A tryptophan near the C-terminus of the target, an ABC transporter ATPase from Sphingobacterium, marks this binding site. It sits in a helix alongside an arginine, a valine and a phenylalanine, and the site continues across several loops to a helix bearing both charged and nonpolar side chains. An 86-residue minibinder lays two helices over this surface.

The target sequence is: MTSAWVYQSNRFFTDEEALLIQNRLTDFAAGWKVHGEPLSAQAEVKFNLFVVLSVDEHIAAASGCSIDSSVRFLKVLEEEFNIQLFDRMNVAFKTAGELQVASRSEFEGLVKGGAIHDDTLVYDNTITSLAALADKWEVPFVESWHKRVFG

The starting binder sequence is: SKKEKVLELLKDLAGYVIPQMKDISKSTEELKEQLEALAESGKATKEKEDKIIKDHEDETELARKEIEDMKELFFDEIEKILAEPN

Folding the sequences together gives this model.
Amino acid sequence: MTSAWVYQSNRFFTDEEALLIQNRLTDFAAGWKVHGEPLSAQAEVKFNLFVVLSVDEHIAAASGCSIDSSVRFLKVLEEEFNIQLFDRMNVAFKTAGELQVASRSEFEGLVKGGAIHDDTLVYDNTITSLAALADKWEVPFVESWHKRVFG
Amino acid sequence: SKKEKVLELLKDLAGYVIPQMKDISKSTEELKEQLEALAESGKATKEKEDKIIKDHEDETELARKEIEDMKELFFDEIEKILAEPN
């Protein structure tokens, strides 16, 4: 199994920021360890908005220490780029093929105003595996927990 | 029905919360192991112990915050559903 963690930024990165963040992520993943042993890990920027970490746990499972070190790294990233990666009240979605971010109240207003349709793509950042990242991260609104809360 | 909507929301919330609670338990078990290993090494200092404890607190505080944020979101909707006429 390959575990995955999705962290959504409070704002979009510039293209320059995304390249710098990706370099930091690549260095982190290369040195990411469990009890002194290397993890089989990847870390990447997605859509200038998300940081995604993944670990192939068939090779070496992430430990509490490994997870703690990723949190410390992400907090350093927050300070360097003046972003928030741990605020969970924002909803990412697509309109007309363009990625948008709204707060909880803004998204609720968009749903009530008819701007969000059953086929609007939304991002479920609660997924925990690379398989779910591929199949269940970007989903139609009608299939999402967002529909059940806001719809 | 109101009952069905509430049950679905509770299932979604549990699906989020259970993995987060497992991470907290894993981090707590490893905190104990790290402190024991440091004590057995004979190299324990207050600074080393404080760093290990701080790293654990940072991770578990984050997970607890995420759990509380999602609980608030889902229970706000549940309360709206239960307050609806009919």

All structures and binding effects described here are computed, not measured. Each trial alters the running best, initially the starting binder, and its changes are carried forward only if the prediction improves.

Trial 1 pairs Y to L at position 16 with E to L at position 30. Introduced into the binder, they give a lower predicted affinity. In the binder's first helix, Y16 rests against target T126, while E30 hydrogen bonds to target S63 and the backbone of G64 and C65. A leucine side chain cannot make such bonds, which may explain the loss, but the variant cannot be placed reliably and neither change is tested alone.

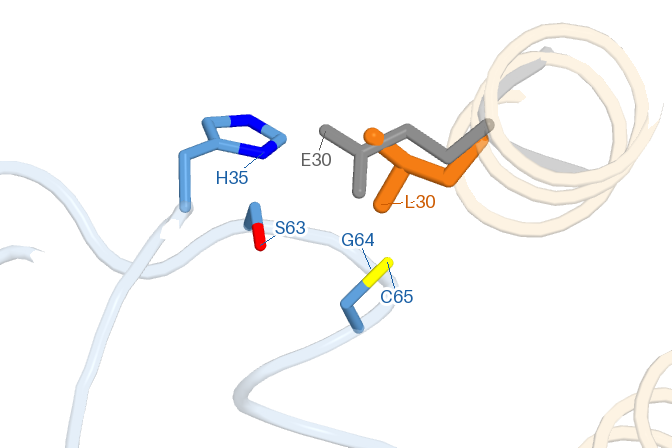
E to L at position 30, overlaid on the earlier pose, with the old side chain gray, the new one orange and target H35, S63, G64 and C65 blue. These views use one predicted model apiece and draw its polar contacts as dashes; the text follows the consensus of the predictions, so the two can differ.

Should D to Q at position 12 be adopted, as in trial 2, the target is expected to be held far more weakly. Binder D12, in the first helix, lies against target W145 and forms a salt bridge with R148. Glutamine is longer and uncharged, so it probably sacrifices that pairing, although no dependable model of the complex emerges.

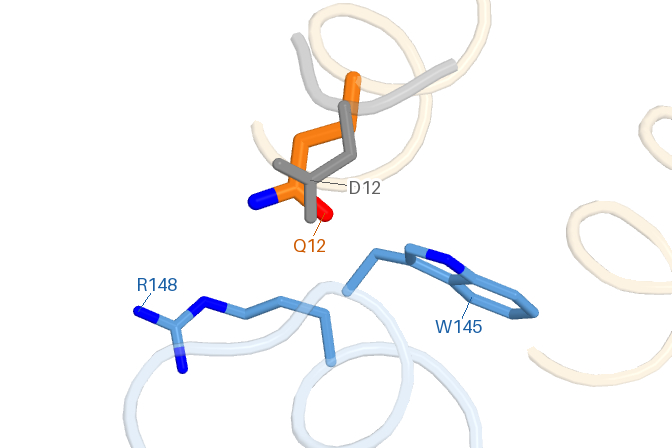
D to Q at position 12, beside target W145 and R148.

Trial 3 tries D to W at position 12. As far as binding the target goes, this is predicted to be detrimental. An indole ring could in principle stack with target W145 or R148, but the binder finds no clear placement. The likely lesson is that added surface does not replace a small, charged partner for the arginine.

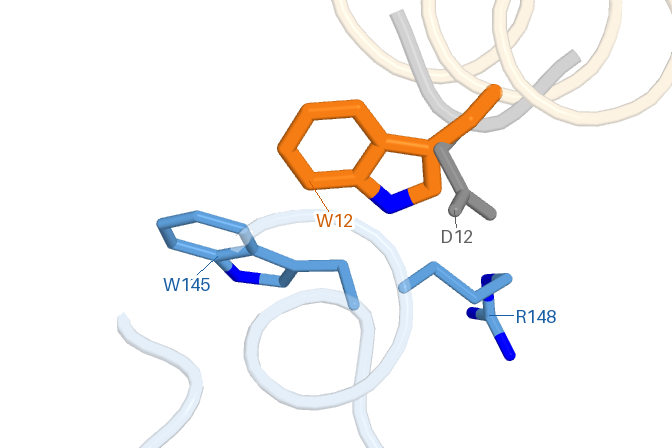
D to W at position 12, overlaid on the earlier pose near target W145 and R148.

Introduced in trial 4, E to D at position 77 severely compromises the computed affinity. Binder E77, late in the second helix, leans on target V149. Aspartate keeps the charge but is a methylene shorter and less comfortable in a helix. Lost reach or helix stability could be responsible, though the variant's geometry is too uncertain to tell.

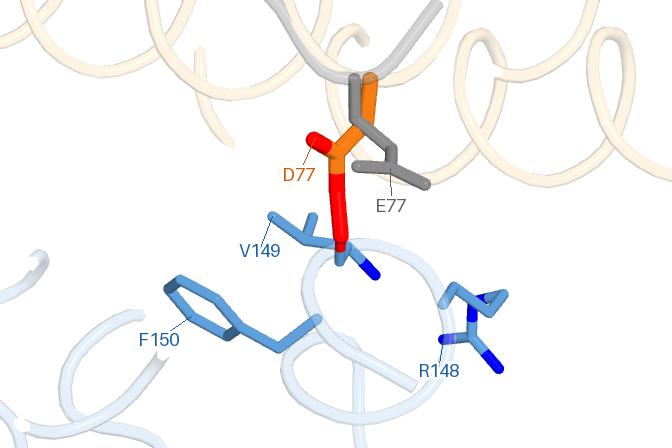
E to D at position 77, with target R148, V149 and F150.

Trial 5 combines L to G at position 9 with Y to A at position 16. Should both be adopted, the modelled hold on the target becomes much weaker. Binder L9 nestles against target R148 and V149, and binder Y16 meets target T126. The changes strip nonpolar surface from the first helix, and glycine may also loosen it. No convincing complex results, and the blame cannot be divided.

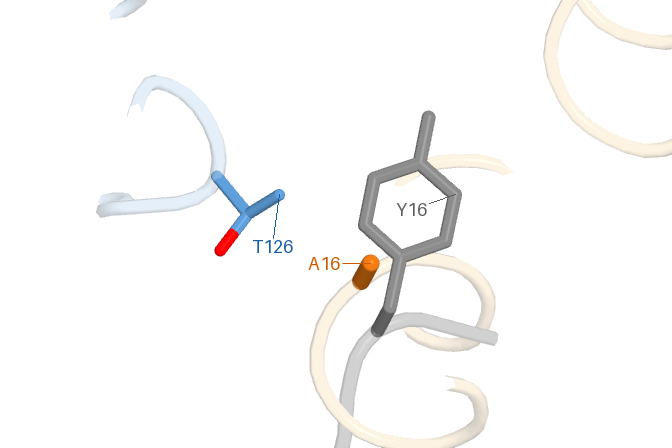
Y to A at position 16, next to target T126.

In trial 6, D to A at position 58 together with L to K at position 62 is detrimental to predicted binding. In the second helix, binder D58 only grazes target K75, whereas binder L62 sits against target F86. The new arrangement is uncertain, but a lysine near that ring and the positive K75 is plausibly a poor match, especially with a neighboring acid removed.

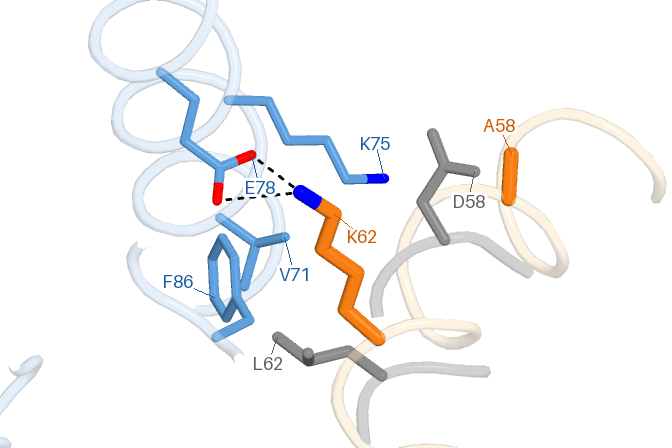
L to K at position 62 and D to A at position 58, with target V71, K75, E78 and F86.

Trial 7 introduces E to R at position 8 and L to K at position 9, giving a sharply reduced predicted affinity. Both original binder residues contact target R148, and L9 also reaches target V149. The variant has no trustworthy bound position. Presumably the added positive charges repel the arginine while the valine loses a nonpolar neighbor.

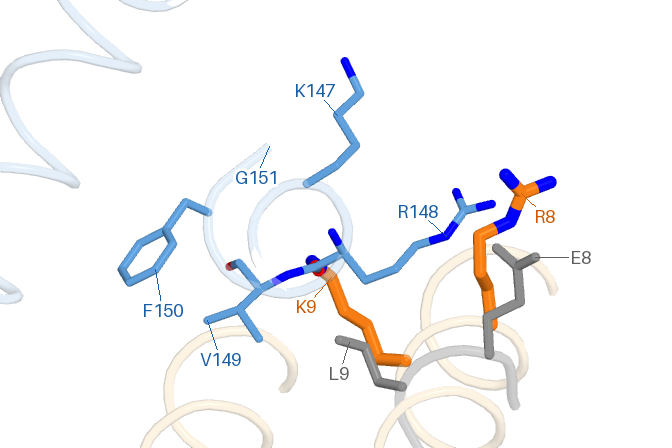
L to K at position 9 and E to R at position 8, facing target K147 through G151.

Should Q to K at position 34 be adopted, as in trial 8, the target is predicted to be held about equally tightly. Binder Q34 touches target C65, while the lysine finds no lasting partner. Binder E30 also loses its bonds to the target backbone, but binder D23 gains a hydrogen bond to target W5 and binder K26 meets target I67. These shifts may offset each other, and the change is not kept.

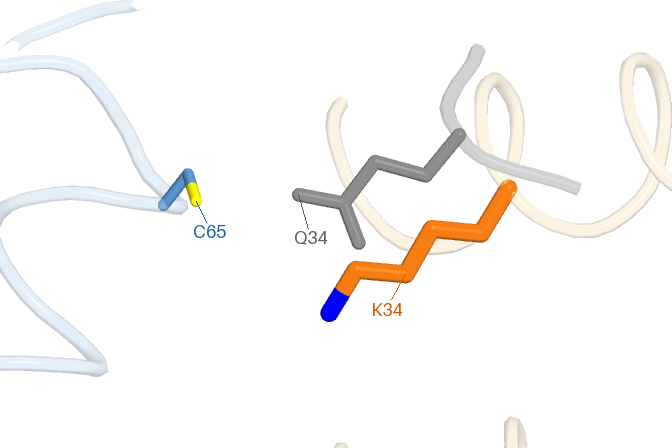
Q to K at position 34, near target C65.

As far as modelled binding goes, S to K at position 27 is roughly neutral in trial 9. Binder S27 brushes target G64 and D68, and with lysine that contact fades as the binder shifts. Binder K26 and E30 lose their hydrogen bonds to the target backbone, while binder E59 bonds to target S69 and binder E72 pairs with target R104. This apparently even trade leaves the running best as it is.

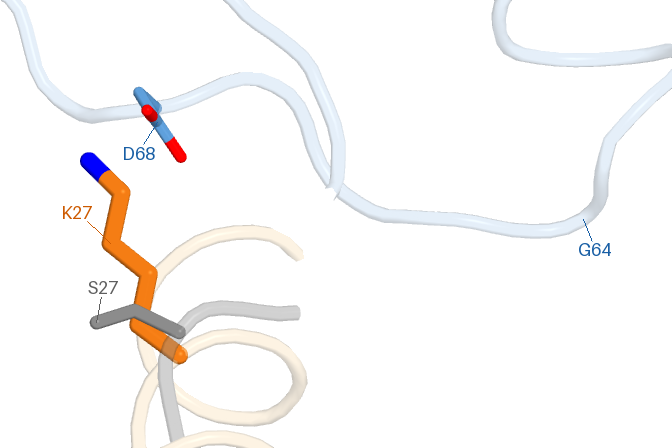
S to K at position 27, with target G64 and D68.

Introduced in trial 10, E to L at position 8 essentially conserves the predicted affinity. Leucine lies against target R148 as glutamate does, suggesting that a negative charge is dispensable here. Binder E30 again loses its bonds to the target backbone at no evident cost. The change is set aside.

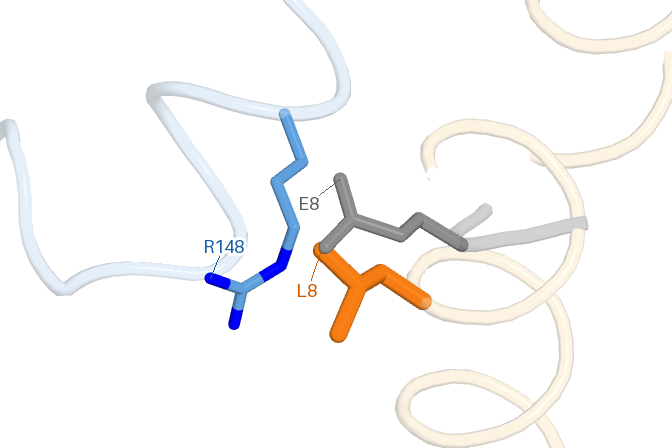
E to L at position 8, beside target R148.

Trial 11 tests L to D at position 73. Should it be adopted, the expected grip on the target is far weaker. Binder L73, in the second helix, is surrounded by target M89, R104, W145, V149 and F150. The variant cannot be positioned with any certainty, probably because burying a carboxylate in this largely nonpolar pocket costs more than the nearby arginine can repay.

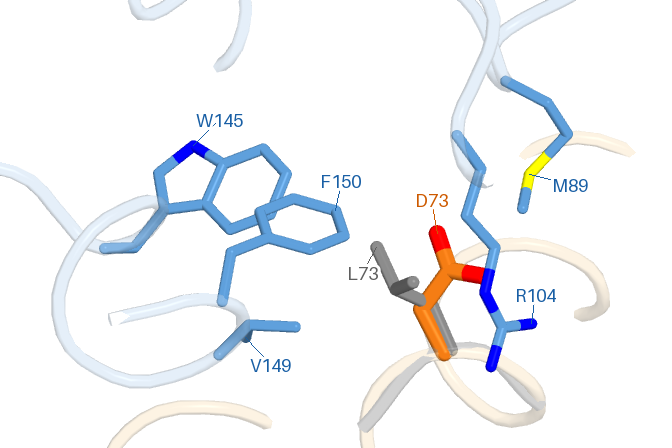
L to D at position 73, overlaid on the earlier pose among target M89, R104, W145, V149 and F150.

In trial 12, E to N at position 59 is beneficial for predicted binding. Binder E59, in the second helix, holds its negative charge close to target D68. Asparagine instead hydrogen bonds to D68 and touches target V71, while binder D23 gains a bond to target W5. Replacing a repelling acid with a neutral donor is the likely benefit. This variant becomes the running best.

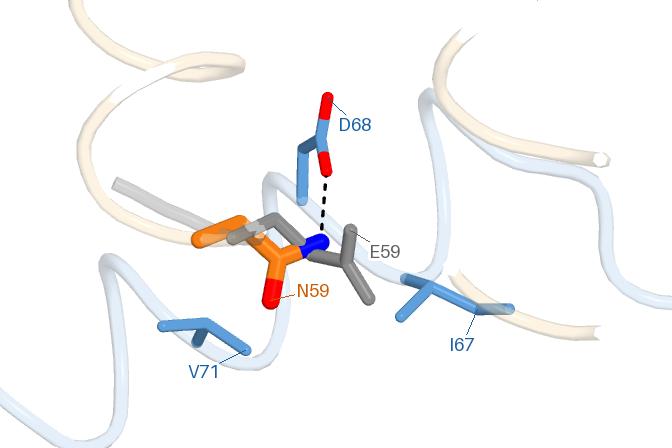
E to N at position 59, with target I67, D68 and V71.

Introduced into this running best in trial 13, E to Y at position 66 lowers the computed affinity. Either side chain reaches from the second helix to target R88, but tyrosine offers no complementary charge. Elsewhere, binder Y16 gains contact with target W145, while binder L9, D12 and D23 lose their links to target V149, W145 and W5, respectively. Both the missing charge and the disturbed first helix may contribute.

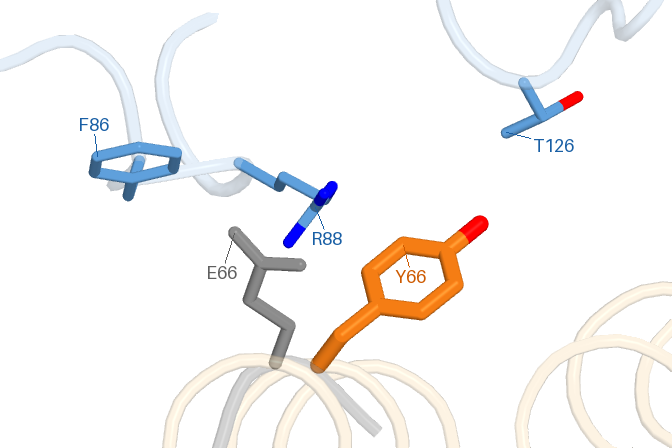
E to Y at position 66, with target F86, R88 and T126.

Trial 14 joins D to E at position 12 with S to K at position 27. Should they be adopted, the target is expected to be held more weakly. Binder E12 keeps the salt bridge to target R148 but leaves W145. Binder S27 hydrogen bonds to target D68 in the running best, and lysine forfeits that bond. Binder L9, P19 and D23 lose contacts too. The lysine's earlier neutrality casts suspicion on the longer acid, but the background now differs.

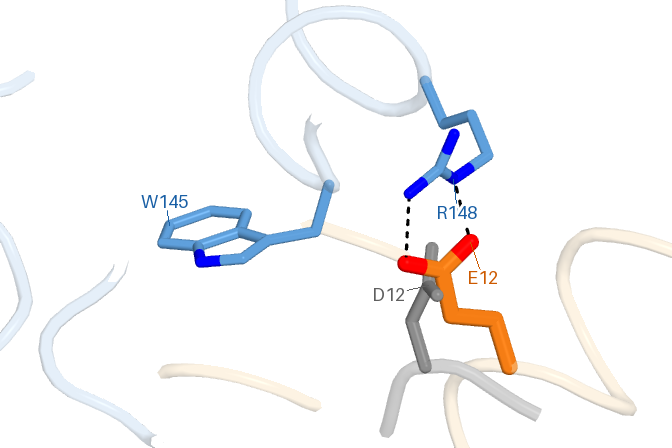
D to E at position 12, beside target W145 and R148.

For binding the target, D to Y at position 55 with H to N at position 56 is computed to be detrimental in trial 15. Binder D55, in the second helix, forms a salt bridge with target R72, and tyrosine keeps the contact without the charge pairing. Position 56 only skims target D68 either way. The lost bridge is the likelier cause, though it is not isolated.

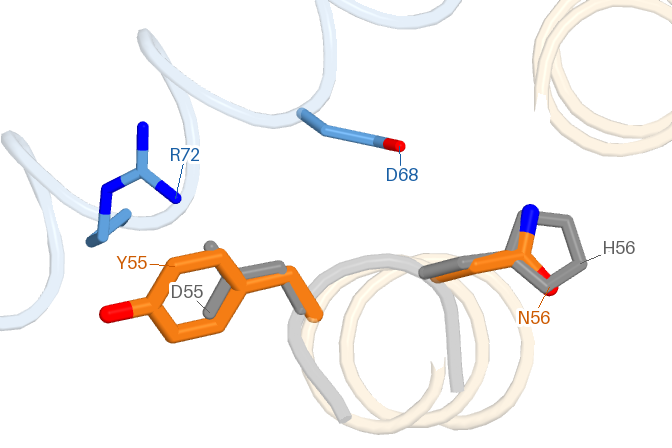
D to Y at position 55 and H to N at position 56, with target D68 and R72.

Introduced in trial 16, L to P at position 62 gives a greatly improved predicted affinity. Proline retains leucine's contact with target F86 and adds K75, which now hydrogen bonds to the backbone of binder D58. Binder K26 gains contact with target S63 and I67, while binder S27 and E30 shed some packing. Proline usually disrupts helices because it lacks an amide hydrogen, but here that may free the carbonyl one turn earlier for the target lysine. This variant becomes the running best.

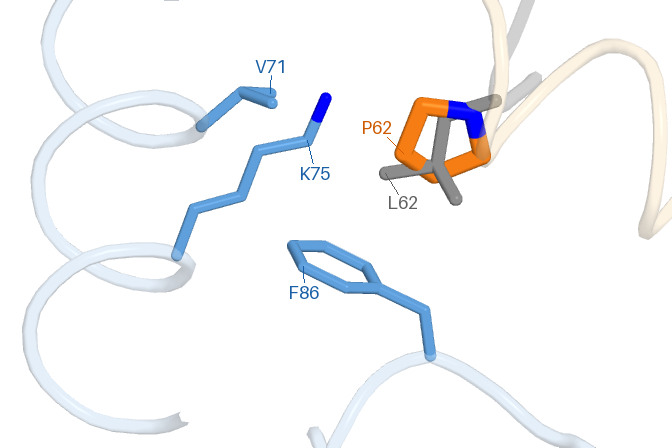
L to P at position 62, with target V71, K75 and F86.

Should E to R at position 77 be adopted, as in trial 17, the modelled hold on the target stays about the same. Arginine preserves the contact with target V149 and adds hydrogen bonds to the backbone of target R148, V149 and G151. The contacts do not explain why these bonds bring no gain, and the running best is unchanged.

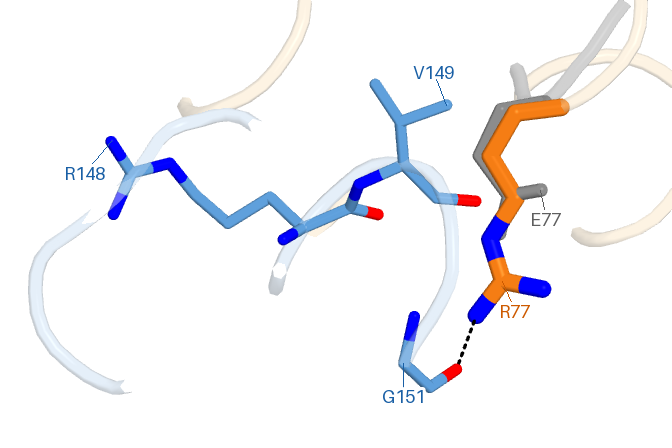
E to R at position 77, with target R148, V149 and G151.

Trial 18 combines Y to I at position 16 with E to R at position 77. As far as binding goes, the pair is predicted to be beneficial. Isoleucine keeps tyrosine's contact with target T126 and also reaches W145, while binder R77 bonds to the target backbone as before. Since the arginine alone is neutral, the gain appears to need isoleucine, by itself or in concert with it. Both changes are kept.

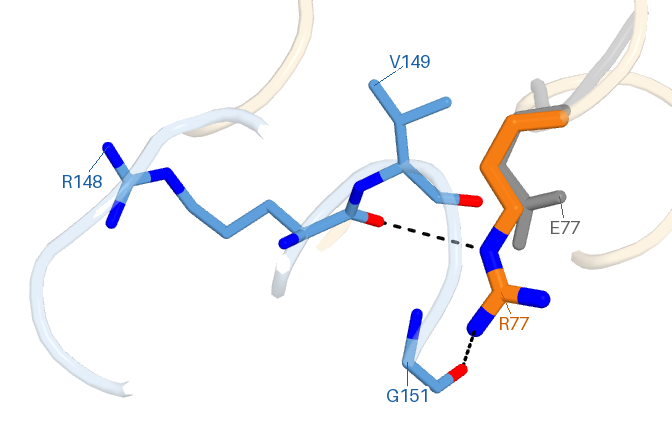
E to R at position 77 in the paired variant, with target R148, V149 and G151.

The overall best design carries Y to I at position 16, E to N at position 59, L to P at position 62 and E to R at position 77. Its interface is modelled with confidence, and it is predicted to bind far better than the start.

Its sequence is: SKKEKVLELLKDLAGIVIPQMKDISKSTEELKEQLEALAESGKATKEKEDKIIKDHEDNTEPARKEIEDMKELFFDRIEKILAEPN

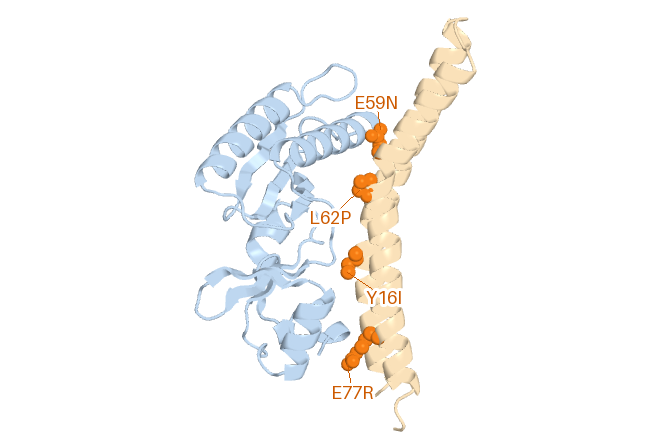
The whole final complex, with the target pale blue, the binder pale orange and side chains that differ from the start as orange spheres.

The predictions favor a binder that covers target W145 and V149 with nonpolar side chains, with L73 in the pocket and L9, I16, M70 and F74 around it. At the rim they favor aspartate at position 12 for target R148, and acids at positions 55 and 66 near target R72 and R88. Position 77 seems to need a long side chain, of either charge, to reach target V149. Opposite target D68, neutral asparagine at position 59 is preferred to glutamate, even though its hydrogen bond does not persist in the final model. Proline is preferred at position 62, beside target K75 and F86.

Binder positions 8, 27 and 34 tolerate the single changes tried. The predictions argue against an acid at position 73, a shortened side chain at 77 and loss of the negative charge at 12. On the less direct evidence of paired changes, they also discourage trimming away the first helix's nonpolar contacts or placing positive charges beside target R148 and K75.